Shaping a nanobody against an SseB family protein

An isoleucine on a strand near the target's C-terminus stands out in this site, because the nanobody's CDR3 loop grips its backbone and also covers its side chain. The target is an SseB family protein from Rhodanobacteraceae, possibly just one domain of it. All structures and binding changes here are computed predictions, not measurements.

Target: MELLGFDPENELERDIARAKEGKLSVEDLLKRIAESQVYVSSREEVKQDGSGFDPLLVGEPGSPLVAAFSSLSRPGLHRKMAEYVLQIKGRDFFRRLPPGYGVAVNPGYIAQLIISADAISGLKGV

Starting nanobody: QVQLQESGGGLVQAGGSLRLSCTVSGRTFRFYPMGWFRQAAGKGREFVAAMVWSVGATYHTDSVKGRFTISKDSAKNTMYLQMNSLKPEDTAVYYCAHVGPLRIGGPNEGLINWGQGTQVTVSS

Numbering runs sequentially along each chain and follows no antibody scheme. The isoleucine is the target's I114, hydrogen-bonded to the binder's L102 and I104. Nearby, the binder's F31 in CDR1 meets target V58 and M81, while V52 and V55 in CDR2 meet target G108 and L77. Each mutant is made from, and compared with, the working design, which is the best so far.

1. Does predicted binding survive F31I, I104L and G105V intact? No, it weakens. The binder's F31 loses its aromatic ring, I104 changes shape amid target L29, L30, L113 and I115, and G105 gains a branched side chain where its backbone bonds to target S116. Any of these could spoil the fit. The mutant cannot be placed reliably, so its new contacts are unknown, and it is set aside.

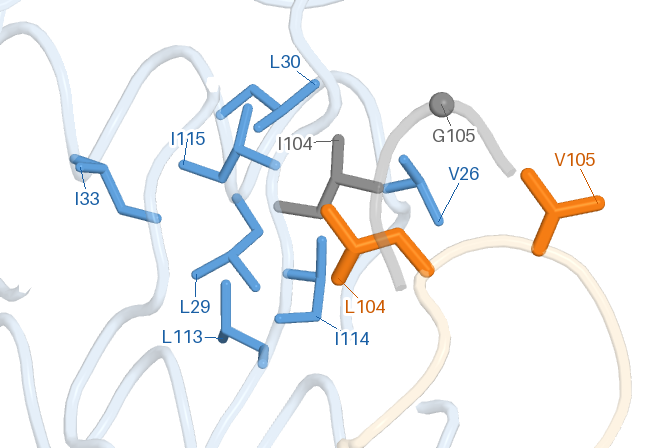
I104L and G105V are shown near target L29, L30, L113 and I115, with old side chains gray, new ones orange and target residues blue. The close-ups each come from a single predicted structure, whose polar contacts are dashed; some don't hold up in repeat predictions, and the text doesn't count them.

2. Would the binder be predicted to bind better or worse after Y32Q, I104K and L111N? Worse, apparently. The binder's Y32 and L111 only graze target Q112 and K20, whereas I104 sits among hydrophobic side chains. Burying a charged lysine there is a likely cost, but the changes come together and the mutant's pose is uncertain. None is kept.

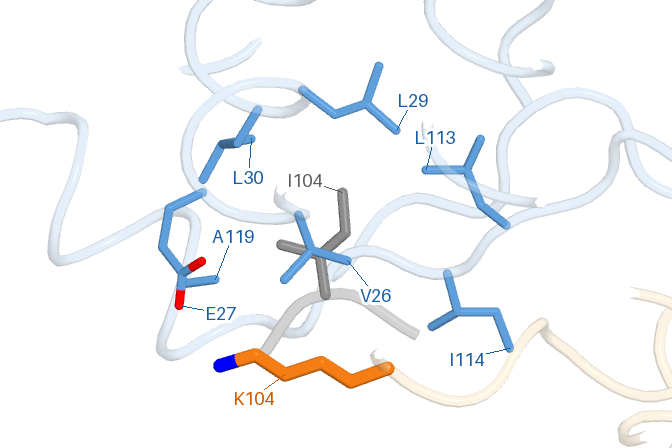
I104K is laid onto the earlier design's pose, near target V26, L29, L30 and L113.

3. Do G26F, P33N and G105P reduce the binder's predicted affinity for the target? No, they leave it about as is. Binder position 26 stays clear of the target, and N33 rests against target I110, where proline only brushed that loop. P105 lacks glycine's backbone NH and no longer bonds to target S116, and the binder's I104 also loses a bond to S116. New contacts from binder F29 to target I114 and from F31 to Q112 may compensate. The working design stays.

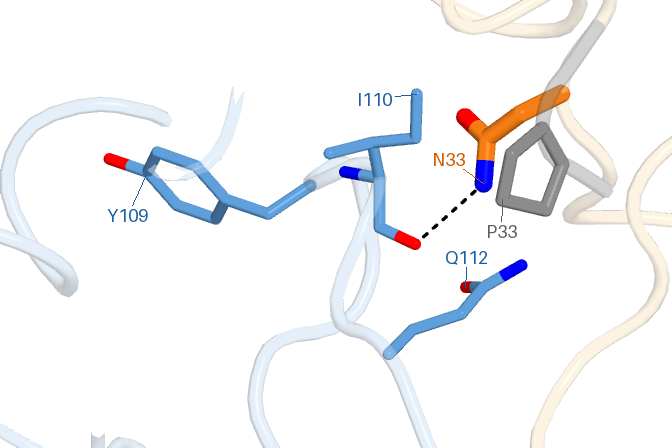
P33N is shown near target Y109, I110 and Q112, with the old binder laid onto the new pose.

4. Does modelled binding survive R27K intact? Yes, essentially intact. Neither arginine nor lysine at this CDR1 position holds a steady contact with the target, and the positive charge is preserved, so the interface has little to respond to. The change is not adopted.

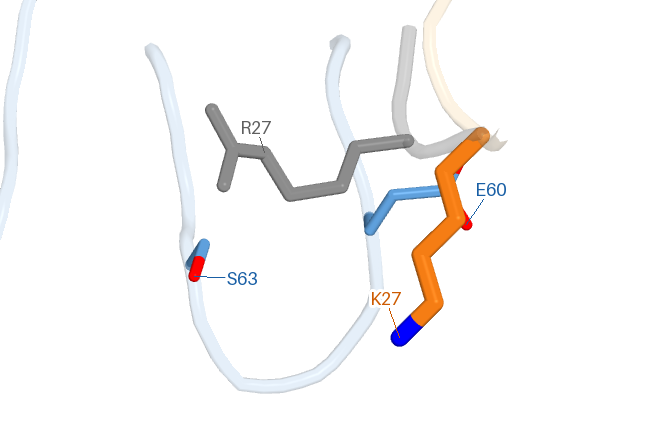
R27K is shown with target E60 and S63.

5. Should we expect better or worse binding after S54I? Neither, it should be similar. Serine at this CDR2 position has no lasting contact, while isoleucine reaches target M81. The binder's T28 and P33 also pick up target E60 and Y109. Isoleucine suits a methionine neighbor, yet added contact need not bring a predicted gain, and serine stays.

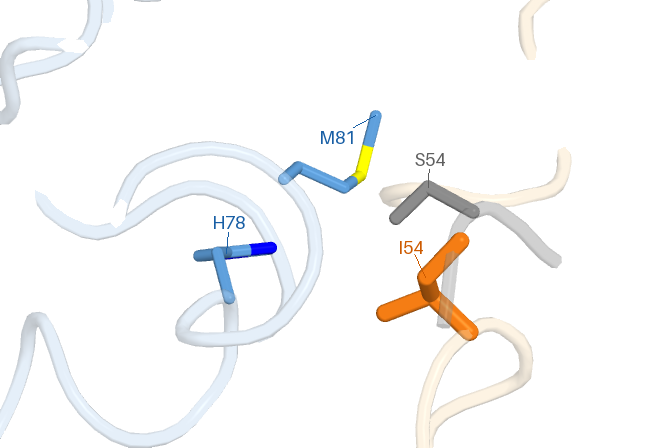
S54I is shown with target H78 and M81.

6. Do V55L, P101Y and L102M reduce predicted affinity? No, it stays about level. Binder position 55 shifts from target L77 to H78, and Y101 keeps Q112 and I114 but gives up L113. M102 trades target V26 for L113, and keeps the backbone bond to I114 while losing the one to Q112. The new side chains are largely nonpolar, like the old, which may explain the tolerance. None is carried forward.

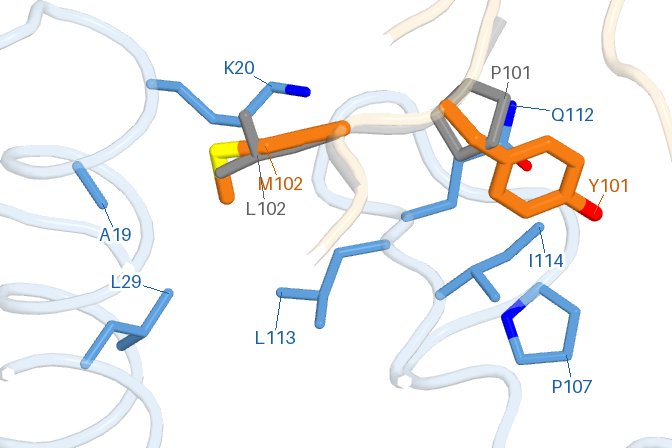
L102M and P101Y are shown near target A19, K20, Q112, L113 and I114.

7. Does computed binding survive F29Y, M34I and G100Y intact? Yes, and it improves. None of the old binder residues has a steady target contact. Now Y29 brushes target E60, Y100 brushes K20, and I34 still meets nothing. Elsewhere, binder V52 gains target L77 while I104 loses a bond to S116. These small shifts do not explain the gain or single out a change. All three enter the working design.

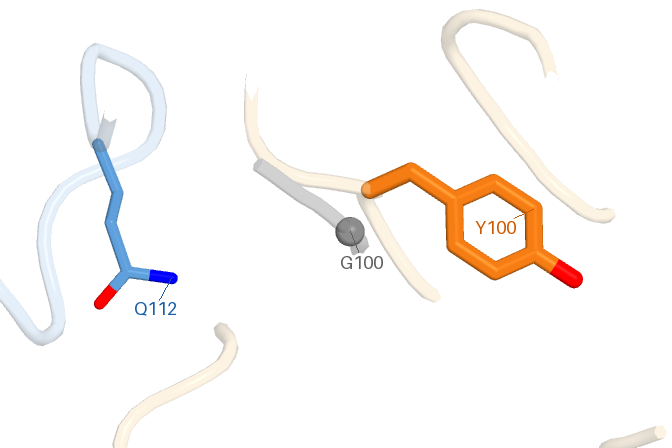
G100Y is shown with target Q112.

8. Would predicted binding be better or worse after R30Y, P101F and I112R? Worse, it seems. The binder's R30 lies lightly against target M81, P101 against Q112 and I114, and the binder's I112 against target L4. No dependable pose emerges for the mutant. An aromatic ring at 101 is tolerated in mutant 6, so suspicion leans toward the other changes, perhaps the arginine beside a leucine. All are dropped.

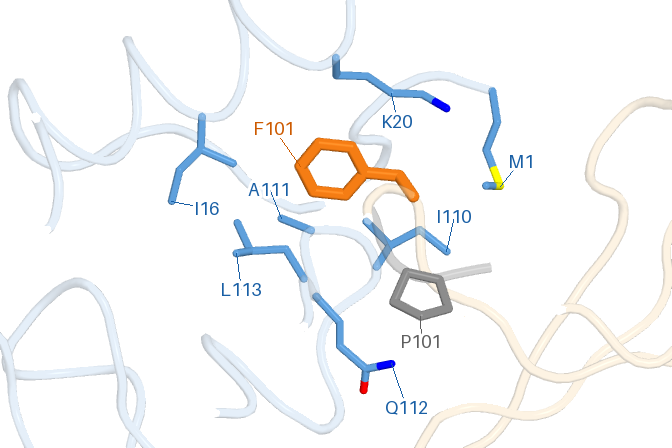
P101F is shown near target K20, I110, Q112 and L113.

9. Do F31Y, V52K and P101N reduce the expected affinity? Yes, they reduce it sharply. In the working design, the binder's F31 nestles among target V58, H78, M81 and P107, V52 touches L77 and G108, and P101 lies along the strand. Each change adds polarity or charge to a nonpolar contact, a plausible cost. The mutant's position is too uncertain to say which matters, and it is discarded.

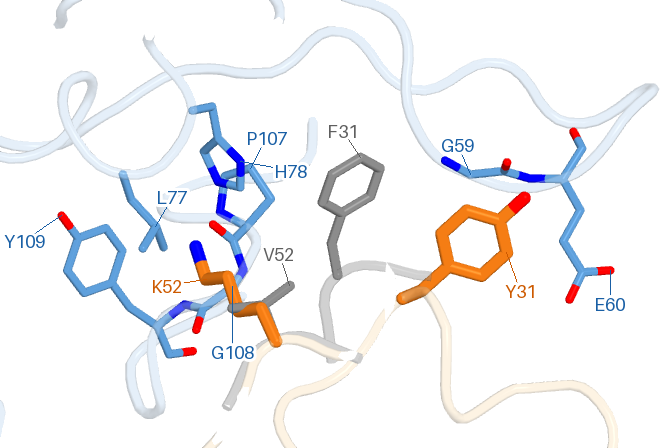
F31Y and V52K are laid onto the earlier design's pose, near target L77, H78, P107 and G108.

10. Does predicted binding survive Y29L intact? Yes, and it improves greatly. The binder's tyrosine only skims target E60, and leucine has no steady contact, so the position's own contacts do not account for this. In CDR2, however, Y59 now lies against target G108 and hydrogen-bonds to its backbone. A reseating of the binder may be the benefit, even though V52 loses target L77 and binder D62 nears the like-charged target D7. L29 joins the working design.

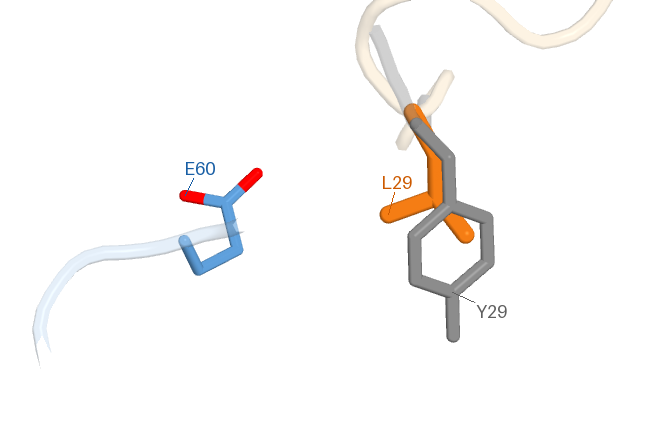
Y29L is shown with target E60.

11. Would the binder be expected to bind better or worse after R103S? Much worse. The binder's arginine lies across target I114, which the short serine scarcely reaches. Binder P33 also loses target G108 and Y109, and F37 loses I110, despite new contacts from R27, F47 and V55. Arginine's long nonpolar stem may cover I114 in a way that steadies the wider interface. R103 stays.

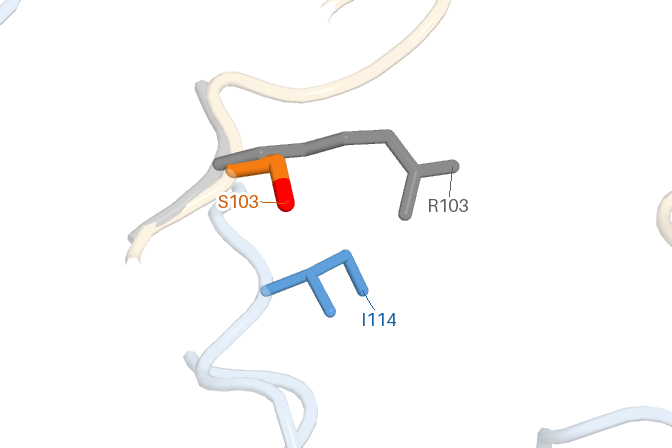
R103S is shown with target I114.

12. Do F31H, Y59V and R103F reduce modelled affinity? Yes, by a wide margin. Histidine makes the binder's ring beside target V58, H78 and M81 more polar. Valine cannot supply Y59's hydrogen bonds to the backbone of target G108 and I110, and phenylalanine replaces the flexible arginine over I114. Each is a possible cause, but no trustworthy pose is available to separate them. The working design is unchanged.

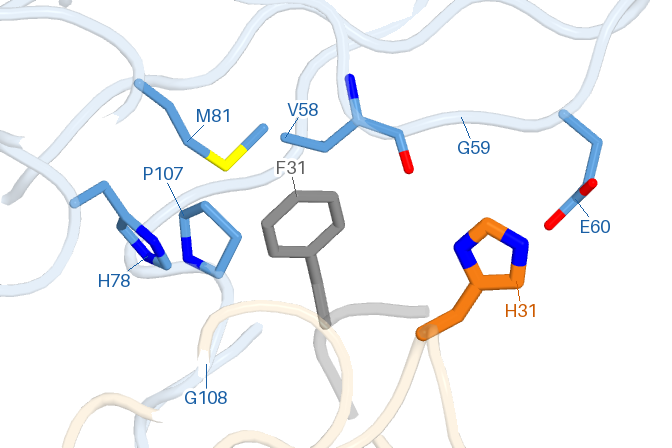
F31H is laid onto the earlier design's pose, near target V58, H78, M81 and P107.

13. Does predicted binding survive L29Y, S54A and V55T intact? Yes, and it strengthens. The restored binder Y29 now rests against target E60, A54 is as detached as the serine it replaces, and T55 keeps valine's contact with target M81. Binder V52 gains target L77 and H78, so a closer CDR2 fit may contribute. Since removing this tyrosine helps in mutant 10, its value may depend on its surroundings. All three changes are kept.

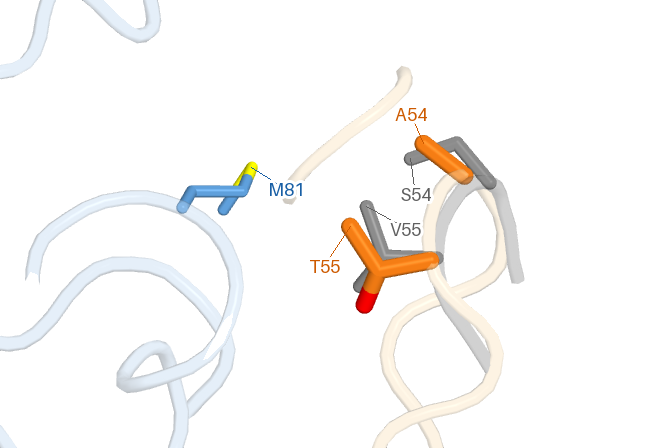
V55T and S54A are shown with target M81.

14. Would computed binding be better or worse after Y29I, T58G and R103Y? Worse, apparently. The binder's I29 makes only slight contact with target E60, position 58 still just grazes L77, and F31 loses its backbone bond to target Q112. Y103 does cover target I114, so covering it may not be enough, and arginine's flexibility or charge could matter too. No change can be blamed alone, and none is retained.

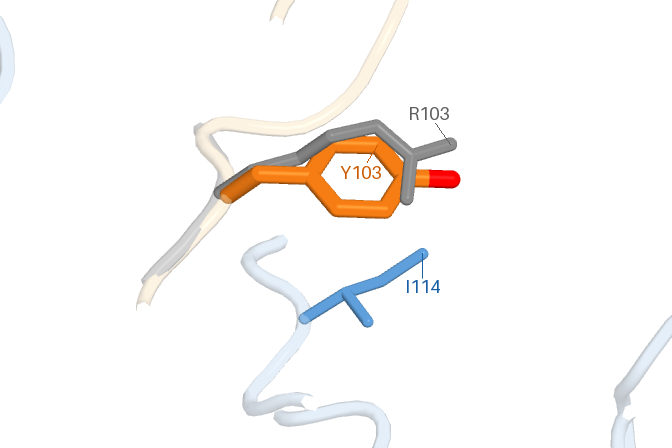
R103Y is shown with target I114.

15. Does V52L reduce the binder's predicted affinity? Yes, it reduces it. Valine at this CDR2 position touches target L77, H78 and G108, while leucine keeps L77 and G108 but loses H78. Both are hydrophobic, so the inference is that this spot prefers valine's compact shape. V52 stays.

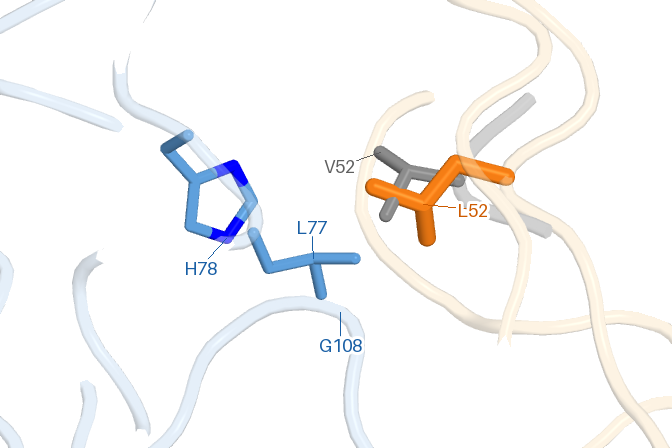
V52L is shown with target L77, H78 and G108.

The best design overall is mutant 13, predicted to bind far better than the start. It carries F29Y, M34I, S54A, V55T and G100Y, and its modelled interface is a confident one.

Final nanobody: QVQLQESGGGLVQAGGSLRLSCTVSGRTYRFYPIGWFRQAAGKGREFVAAMVWATGATYHTDSVKGRFTISKDSAKNTMYLQMNSLKPEDTAVYYCAHVYPLRIGGPNEGLINWGQGTQVTVSS

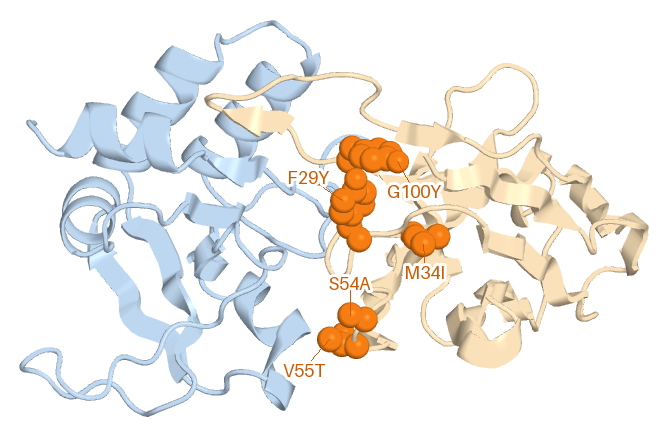
The whole final complex is shown with the target pale blue, the binder pale orange and side chains that differ from the start as orange spheres.

The predictions favor a CDR3 whose backbone pairs with target Q112, I114 and S116. Binder position 102 suits leucine, or apparently methionine, facing target A19. Position 104 holds isoleucine among target V26, L29, L30, L113 and I115. Between them, R103 lies over I114, and shortening it to serine is the clearest large loss from a single change.

On the neighboring surface, they favor the binder's F31 against target V58, H78 and M81, a compact V52 against L77, H78 and G108, and Y59 bonding to the backbone of G108 and I110. The preferences at 31, 59 and 104 are less certain, since those positions change only alongside others. Binder positions 27 and 54 look permissive, while 29 appears to depend on context. The predictions argue against a small residue at 103 or leucine at 52 and, more tentatively, against polar or charged replacements at 31, 52 and 104.